Target: MVAELFAADAPNTVNNFVFLANDGFYDDVIFHRVISGFMIQGGDPTGTGRGGPGYRFNDEPVTRPYDRGTLAMANAGPNTNGSQFFIMHADYPLPPNYTIFGKLTSGEDVVDAIAGAQTGANDRPVDPVAISGVTIAES

Starting binder: RERLREALEEAAERLLRDEADEVEVELEEGGPDYLYLLSYRSRRGGREIYFRLYVLRDATEEQMERTERYLENLPTPSEIEERMRRRIIAEIDV

In silico complex, binder last:
């Protein structure tokens, strides 16, 4: 999957994602929660939905809709961003409580495959897909 | 913990020496849900950059070490402004 990151919209969020990617934080991290017609969520190295990097930071303004292919931060309420993020599987009317920091330019079919997986309790896939790595290019 | 505090102080100093317009930096200890709070605010060309970083009380040793690296690489407001002008692409391999 390939995403353009919105450094002008969400500079702090993009900086955090870039740091974590380059630090190898997302290597072997699963999409632990998937909901067809909504989104796929990952970025927790524990795979439980309760993990993060050990710090939290403030929200940034939401100026875009949550359309298919949007990357946004998961949170536990205001100003609780850590490492967890989700990718929209379909357009969905979320409130503007989740900082948007990017959008897919390719690989929406990969999101479709992950979102279509068989799930058990808590929308957890029976066979989770893991991120093997995240590569950042700046130009 | 002493290394983390030192990293926070060094990051705060670096932020204060930034060449951006109107930089304010605050480092607080001992909040209800956090061990440290680093916050800063800056203005450049009519745009405000605002950041608050809460280091959690229950962070593991590994999480504290990562936070130290994060702070060592925390961009200044001027560096953030440069990044805003760049195209940033993430390839997420599964």
């Amino acid at each position: 999957m390939v995403a353009e990151l919105f450094a002008a919209d969400a500079p702090n969020t993009v900086n955090n994602f870039v740091f974590l990617a380059n630090d190898g934080f997302y290597d072997d991290v699963i999409f632990h929660r998937v909901i067809s017609g909504f989104m796929i969520q990952g970025g927790d190295p524990t795979g439980t939905g309760r993990g993060g990097p050990g710090y939290r930071f403030n929200d940034e303004p939401v100026t875009r809709p949550y359309d298919r292919g949007t990357l946004a931060m998961a949170n536990a309420g205001p100003n609780t961003n850590g490492s967890q993020f989700f990718i929209m599987h379909a357009d969905y009317p979320l409130p503007p409580n989740y900082t948007i920091f990017g959008k897919l330019t390719s690989g929406e079919d990969v999101v479709d495959a992950i979102a279509g997986a068989q799930t058990g309790a808590n929308d957890r896939p029976v066979d989770p897909v893991a991120i093997s790595g995240v590569t950042i290019a700046e130009s | 913990r002493e290394r983390l505090r030192e990293a926070l102080e060094e990051a705060a100093e670096r932020l204060l020496r930034d060449e951006a317009d109107e930089v304010e930096v605050e480092l607080e200890e001992g909040g209800p849900d956090y061990l440290y709070l680093l916050s800063y605010r800056s203005r450049r060309g009519g745009r405000e950059i605002y950041f608050r970083l809460y280091v959690l009380r229950d962070a593991t040793e590994e999480q504290m070490e990562r936070t130290e690296r994060y702070l060592e690489n925390l961009p200044t407001p001027s560096e953030i402004e440069e990044r805003m002008r760049r195209r940033i692409i993430a390839e997420i391999d599964v």

The target is a bacterial peptidyl-prolyl cis-trans isomerase, an enzyme that helps proteins fold by turning the peptide bond before proline. The binder is a 94-residue minibinder. The structures and the verdicts on binding below all come from computation, and nobody has measured them in the laboratory.

The binder meets the target on three fronts. Its strand 4 (Arg87 to Asp93) pairs, backbone to backbone, with two target stretches, Met1 to Leu5 and Ser132 to Ser139. Its strand 3 pairs with target Gly54 to Asn58. Helices 2 and 3 lay side chains over the target's helical surface: binder Arg66 and Arg69 form salt bridges with target Asp23, binder Tyr70 lies against target Phe19 and Tyr55, and binder Arg83 reaches target Asn15 and Glu138. The starting binder is the first baseline.

## Step 1

Q: Four replacements are made together: R52Y in strand 3, L74N and R86K in loops, and I92M in strand 4. Does this variant hold on to the target more tightly?

A: Seemingly not; its predicted grip loosens, and the baseline stays. Binder Arg86 has a salt bridge with target Glu138, while Lys86 only rests against target Ser139. Met92 keeps its pairing with target Met1 but swaps contact with Ile131 for Phe85. Tyr52 gains a hydrogen bond to target Asn79, and position 74 is marginal throughout. The lost salt bridge may contribute, but the four effects can't be separated.

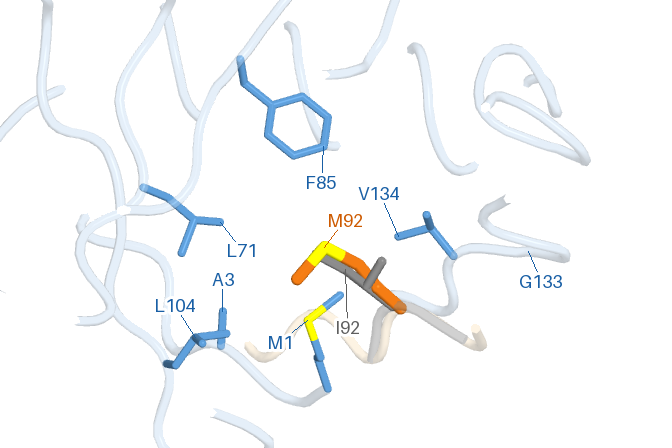
Close-up of I92M, with the old side chain gray, the new one orange and target residues, including Met1, Phe85 and Val134, blue. The close-ups each come from a single predicted structure, whose polar contacts are dashed; the text counts only contacts that most of the models share.

## Step 2

Q: State how L53Y and V55S in strand 3, with R87N and I88F in strand 4, alter the interaction between binder and target.

A: The interaction is predicted to be greatly diminished, so the baseline stays. Yet most contacts survive: Tyr53 still lies against target Tyr55, Asn87 still pairs with Ser139, and Phe88 still pairs with Leu5 and adds Ala7. The clearest loss is at an unchanged residue, binder Arg83, whose salt bridge with target Glu138 disappears. The larger Phe88 may fit poorly beside Leu5 and Glu138, though the contacts alone don't show it.

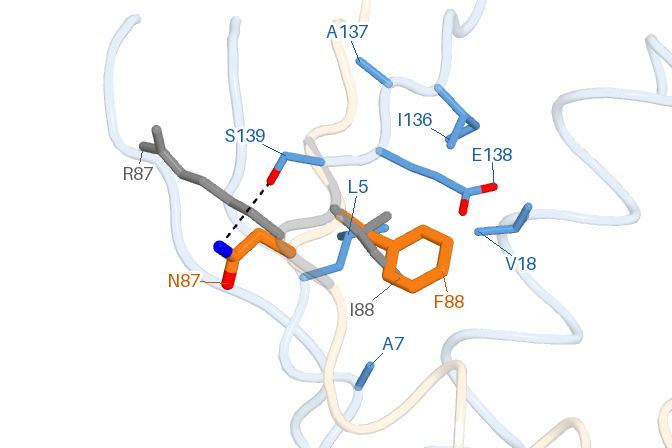
Close-up of I88F and R87N, with target Leu5, Ala7, Glu138 and Ser139 among the residues drawn.

## Step 3

Q: Predict the outcome of Y40L in strand 2, R66K in helix 2, R83K in helix 3 and A90N in strand 4 on complex formation with the target.

A: Complex formation is predicted to be disfavoured, and the baseline stays. Lys66 keeps the salt bridge with target Asp23 but loses Phe19. Lys83 keeps Glu138 but loses its hydrogen bond to Asn15. Asn90 gains a hydrogen bond to the backbone of target Ala3 and touches Phe17, while Leu40 gives up only a marginal contact. Keeping the positive charges is perhaps not enough when the arginines' other contacts go.

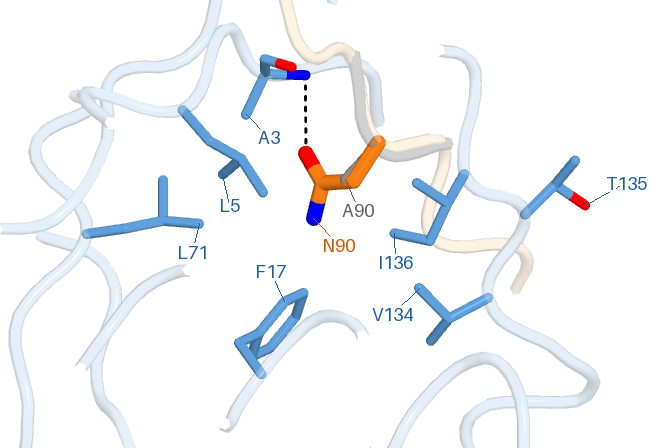
Close-up of A90N, with target Ala3, Leu5 and Phe17 among the residues drawn.

## Step 4

Q: Is binding impaired by R47W and L56F in strand 3, R66Y in helix 2 and R83M in helix 3?

A: Yes, badly impaired, by prediction; the baseline stays. Arg47 loses its hydrogen bond to the backbone of target Ala8, and Trp47 finds no steady partner. Phe56 keeps its backbone pairing with Gly54 but no longer rests on it. Tyr66 and Met83 cannot form the salt bridges to target Asp23 and Glu138, although Met83 gathers new contacts with Ala7, Pro11 and Val14. The loss of positive charge opposite two acidic residues is a likely contributor.

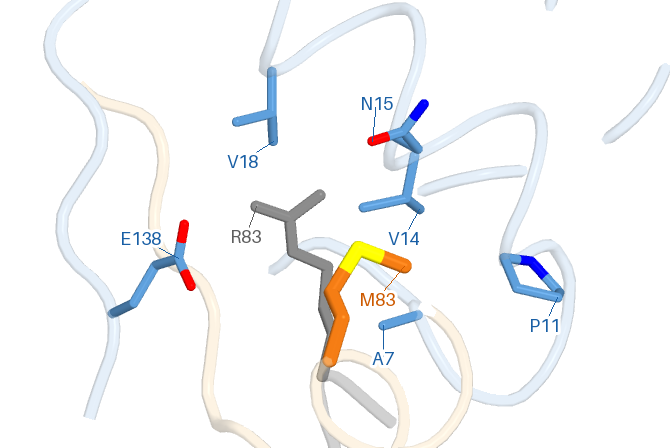
Close-up of R83M, with target Pro11, Asn15 and Glu138 among the residues drawn.

## Step 5

Q: The replacements are V25I in strand 1, F51L in strand 3, T67A in helix 2 and D93E in strand 4. Does this variant hold on to the target more tightly?

A: Seemingly yes, by prediction, and all four carry forward into the new baseline. The contacts give little reason. Residue 25 has no steady target contact before or after. Leu51 keeps target Asn12 but drops Phe57, Ala67 nearly lets go of Tyr55, and Glu93 keeps the backbone bonds to Ser132 and Gly133. Unchanged binder Tyr50 and Tyr70 gain contact with Asn58 and Asn16. No single replacement can claim the credit.

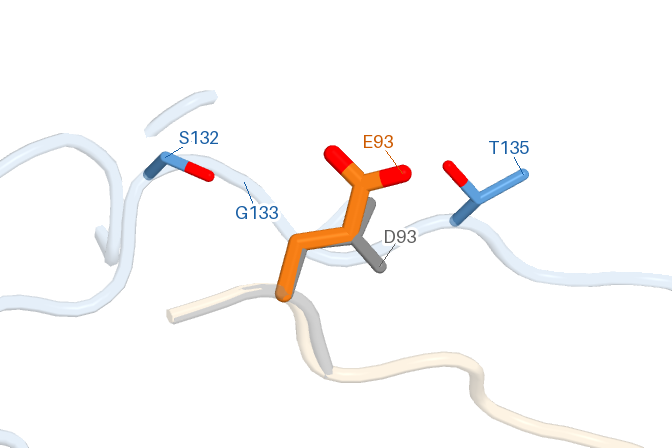
Close-up of D93E, with target Ser132, Gly133 and Thr135.

## Step 6

Q: State how L53F in strand 3 and M84W in helix 3 alter the interaction between binder and target.

A: The interaction is predicted to be enhanced, and both replacements join the baseline. Phe53 stays against target Tyr55, now as one aromatic ring beside another, which may suit this spot. Trp84 keeps target Ala8 but gives up Pro11. Unchanged binder Tyr54 gains a hydrogen bond to the backbone of target Asn79. The gain belongs to the pair, since neither is tried alone.

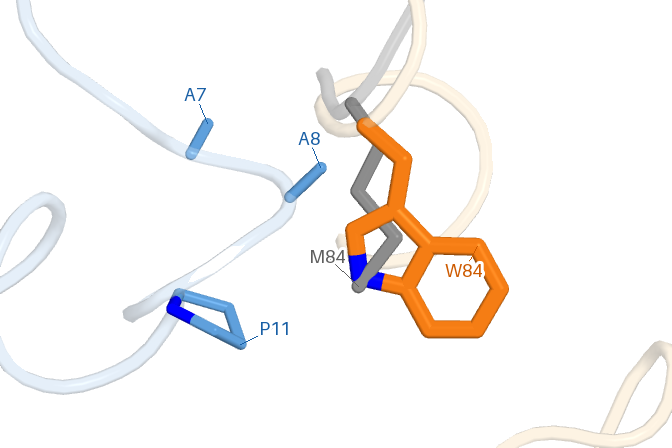
Close-up of M84W, with target Ala7, Ala8 and Pro11.

## Step 7

Q: Predict the outcome of Y54S in strand 3, R86L and V94I in loops, and E93M in strand 4 on complex formation with the target.

A: The set is predicted to leave complex formation about as it was, so the baseline stays. Ser54 loses contact with target Arg56 and the hydrogen bond to Asn79, but the backbone pairing with Arg56 remains. Leu86 still rests on Ser139. Met93 adds contact with Gly133, and Ile94 trades Ile131 for Met1. Small gains and losses may cancel, with the backbone pairing intact.

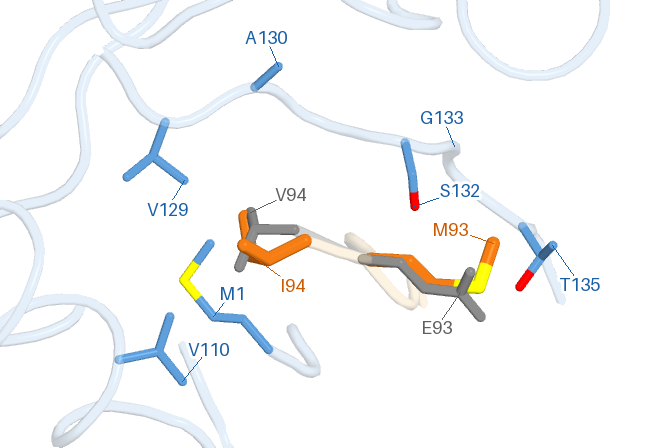
Close-up of V94I and E93M, with target Met1, Val129 and Gly133 among the residues drawn.

## Step 8

Q: Is binding impaired by L51Y and V55L in strand 3, Y70M in helix 2 and R83N in helix 3?

A: Yes, badly impaired, by prediction; the baseline stays. Tyr51 still touches target Asn12, and Leu55 remains marginal. Met70 keeps Phe19 and Tyr55 but loses Asn16. The largest change is at position 83, where the short, neutral Asn83 loses both Asn15 and the salt bridge with Glu138. That lost charge pairing probably matters, though three other replacements came with it.

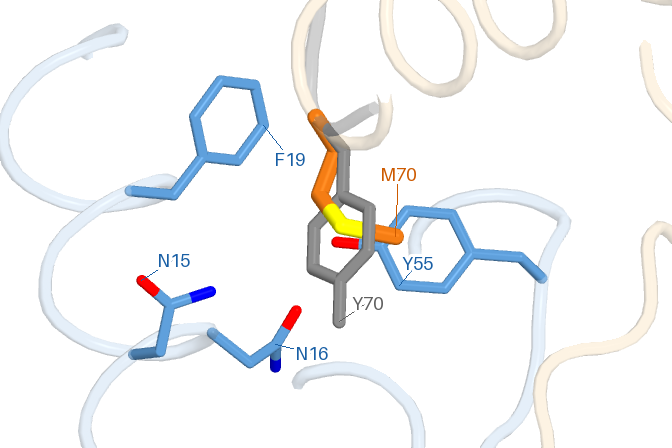
Close-up of Y70M, with target Asn15, Asn16, Phe19 and Tyr55.

## Step 9

Q: The replacements are Y54E in strand 3 and Y70F in helix 2. Does this variant hold on to the target more tightly?

A: Seemingly not; its predicted grip stays similar, and so does the baseline. Glu54 loses the hydrogen bond to target Asn79 but gains a salt bridge with Arg56, an acid meeting a base. Phe70 keeps all of Tyr70's contacts, with Asn16, Phe19 and Tyr55. The aromatic ring, rather than the hydroxyl, may be what position 70 mainly uses.

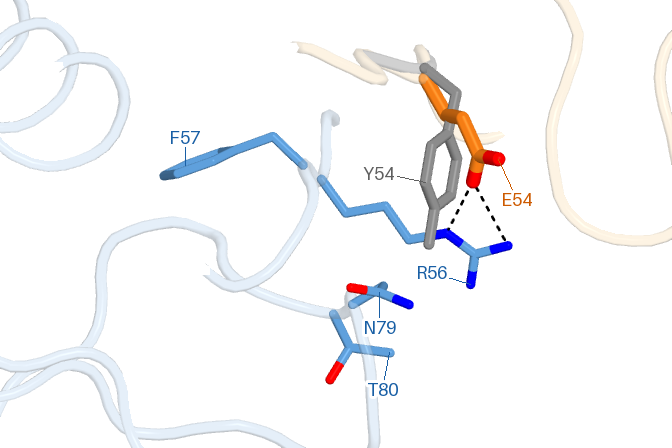
Close-up of Y54E, with target Arg56, Phe57, Asn79 and Thr80.

## Step 10

Q: State how R52P and L56D in strand 3, with R66D and Y70E in helix 2, alter the interaction between binder and target.

A: The interaction is predicted to be severely diminished, and the baseline stays. The model no longer places the binder reliably, so there are no new contacts to read. What is at stake is clear from the baseline: strand pairing at 52 and 56, the salt bridge from Arg66 to target Asp23, and Tyr70's contacts with Phe19 and Tyr55. Asp66 would put a negative charge near a negative Asp23, a plausible part of the failure.

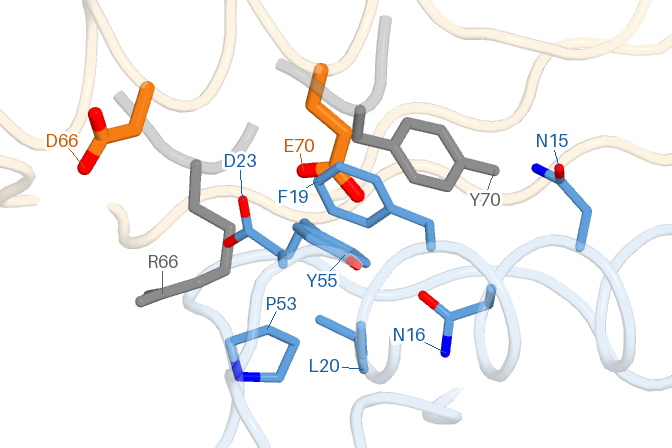
Close-up of R66D and Y70E, laid onto the earlier design's pose, with target Phe19, Asp23 and Tyr55 among the residues drawn.

## Step 11

Q: Predict the outcome of L56S in strand 3, Q63S in helix 2, and I80V and R83Y in helix 3 on complex formation with the target.

A: Complex formation is predicted to be strongly disfavoured; the baseline stays. Ser56 gains a hydrogen bond to the backbone of target Gly54 but loses its contact with Arg56. Ser63 loses the hydrogen bond to Gly52. Val80 gains Pro11, while Tyr83 loses Asn15 and the salt bridge with Glu138. Unchanged Arg66 also turns from Asp23 towards Pro53 and Tyr55. Shorter or uncharged side chains probably cannot replace these polar links.

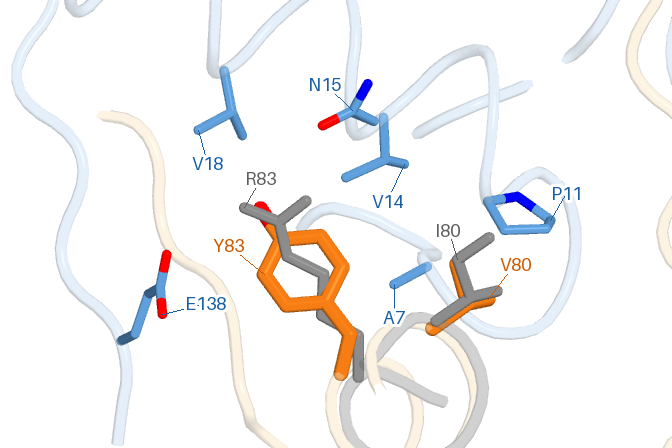
Close-up of R83Y and I80V, with target Pro11, Asn15 and Glu138 among the residues drawn.

## Step 12

Q: Y54E and Y70F return, now with I80W and W84A in helix 3. Is binding impaired?

A: Yes, impaired, by prediction, and the baseline stays. Because Y54E and Y70F alone were about neutral in step 9, the drop comes with the added helix 3 pair. Trp80 gains target Pro11 and Asn15, while Ala84 still touches Ala8. Phe70 loses Tyr55 this time. Moving the bulk from position 84 to 80 may disturb the helix's fit, but the two can't be judged separately.

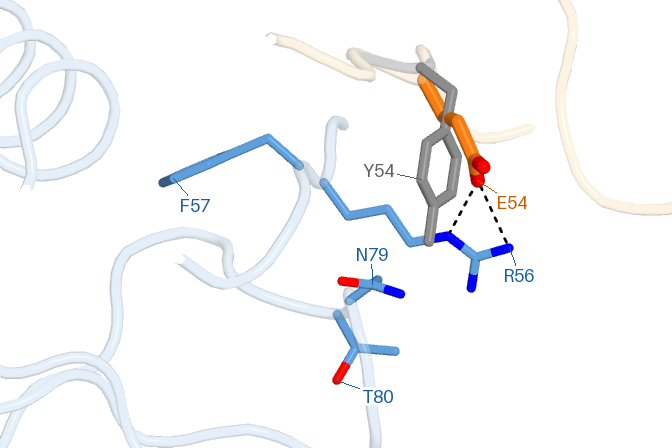
Close-up of Y54E, with target Arg56, Phe57, Asn79 and Thr80.

## Step 13

Q: The replacements are F53H in strand 3 and R66K, R69A and Y70W in helix 2. Does this variant hold on to the target more tightly?

A: Seemingly not; its predicted grip loosens greatly, and the baseline stays. His53 keeps target Tyr55 and adds Phe57. Lys66 keeps its salt bridge with Asp23, but Ala69 loses the second one to that same residue. Trp70 drops Asn16. Halving the charge pairing at Asp23 is a reasonable suspect, though not an isolated one.

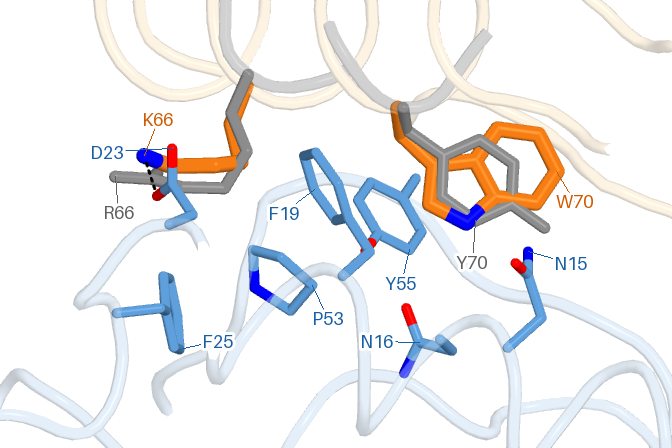
Close-up of R66K and Y70W, with target Phe19, Asp23 and Tyr55 among the residues drawn.

## Step 14

Q: State how R52Y, Y54H and L56R in strand 3, with R83K in helix 3, alter the interaction between binder and target.

A: The interaction is predicted to be diminished, and the baseline stays. Tyr52 keeps its contacts with target Asn58, and His54 loses only the hydrogen bond to Asn79. Lys83 keeps Glu138 but again loses Asn15. Arg56 brings a positive charge close to the target's own Arg56, and that repulsion may well add to the loss.

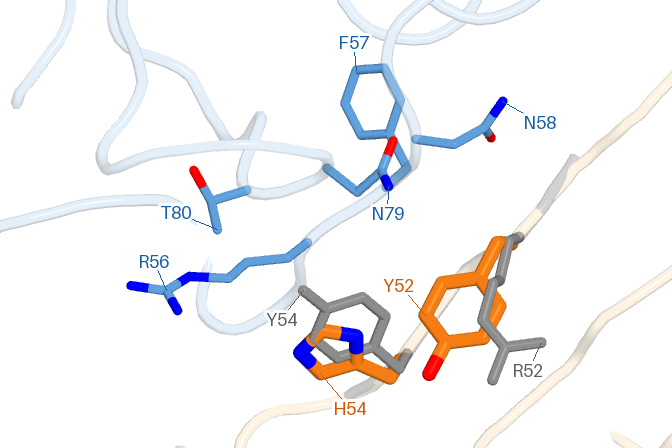
Close-up of Y54H and R52Y, with target Arg56, Asn58 and Asn79 among the residues drawn.

## Step 15

Q: Predict the outcome of R52W in strand 3 and A90E in strand 4 on complex formation with the target.

A: Complex formation is predicted to be strongly disfavoured, and the baseline stays. On paper, contacts increase: Trp52 adds target Asn79, and Glu90 adds Ala3 and Phe17 while keeping its strand pairing. But Glu90 also sets a charge beside nonpolar Leu5 and Phe17, which is probably costly. More contacts do not always mean better predicted binding.

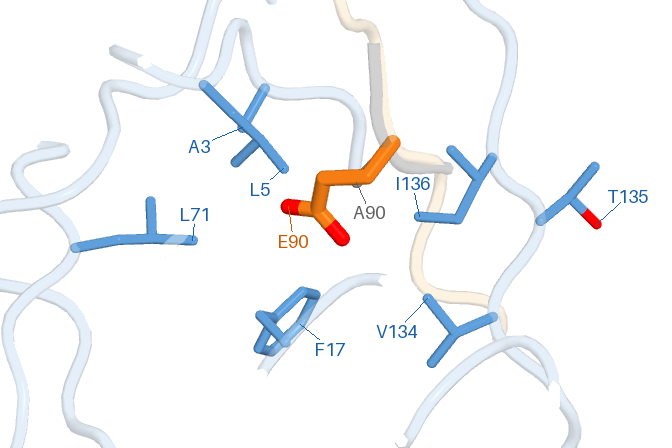
Close-up of A90E, with target Ala3, Leu5 and Phe17 among the residues drawn.

## Step 16

Q: Is binding impaired by L51Q in strand 3 and R66K in helix 2?

A: Yes, impaired, by prediction, and the baseline stays. Gln51 still touches target Asn12, and Lys66 keeps Phe19, Phe25 and the salt bridge with Asp23. Unchanged binder Trp84 gains a hydrogen bond to the backbone of Ala7, while Arg52 loses its side contact with Asn58. These small shifts don't explain the drop.

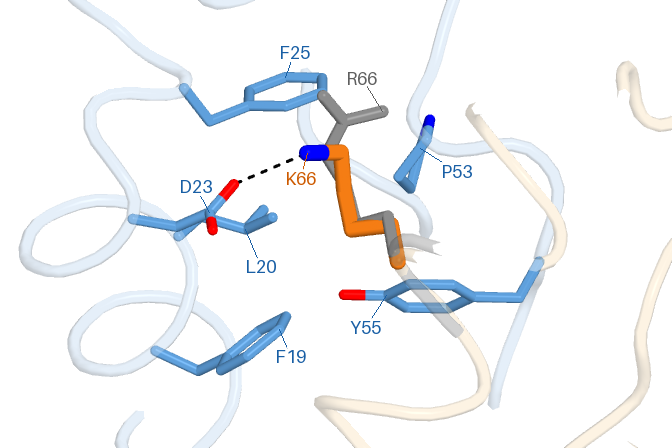
Close-up of R66K, with target Phe19, Asp23 and Phe25 among the residues drawn.

## What this target wants

The best design is the baseline set in step 6, predicted to bind better than the start. It carries V25I, F51L, L53F, T67A, M84W and D93E.

Final binder: RERLREALEEAAERLLRDEADEVEIELEEGGPDYLYLLSYRSRRGGREIYLRFYVLRDATEEQMERAERYLENLPTPSEIEERWRRRIIAEIEV

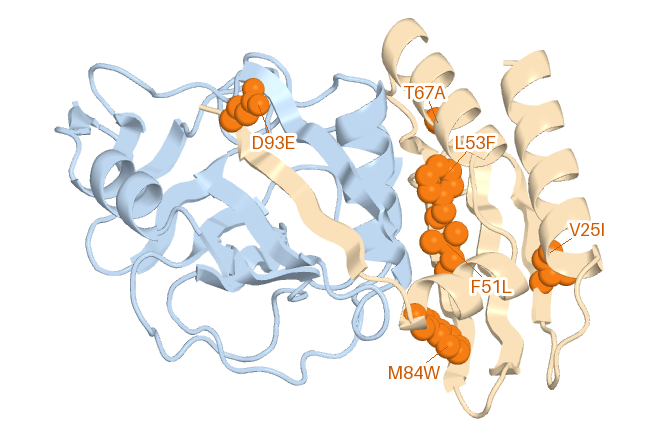
The whole final complex, target pale blue and binder pale orange, with the side chains that differ from the start as orange spheres.

The predictions favor keeping both paired strands and placing charge carefully around them. In helix 3, Arg83 looks most valuable: lysine, methionine, asparagine and tyrosine all lose the link to target Asn15, and every set containing them does worse. In helix 2, arginine at 66 and 69 suits acidic Asp23. Lysine at 66 can keep that salt bridge, yet its sets still fall short. Position 70 seems to want an aromatic ring: phenylalanine is tolerated in step 9, while the sets with methionine, tryptophan or glutamate do much worse.

In strand 3, leucine at 56 and arginine at 52 outlast every set that replaces them. Phenylalanine at 53 and leucine at 51 arrive in improved sets. Position 54 is more forgiving, accepting serine or glutamate without clear loss. In strand 4, a small alanine at 90 is favored over asparagine or glutamate, and position 93 tolerates methionine as well as glutamate.

Best avoided are negative charge near target Asp23, extra positive charge near target Arg56, and charge beside Leu5 and Phe17. Most replacements were tried in groups, so these are leads to test one at a time.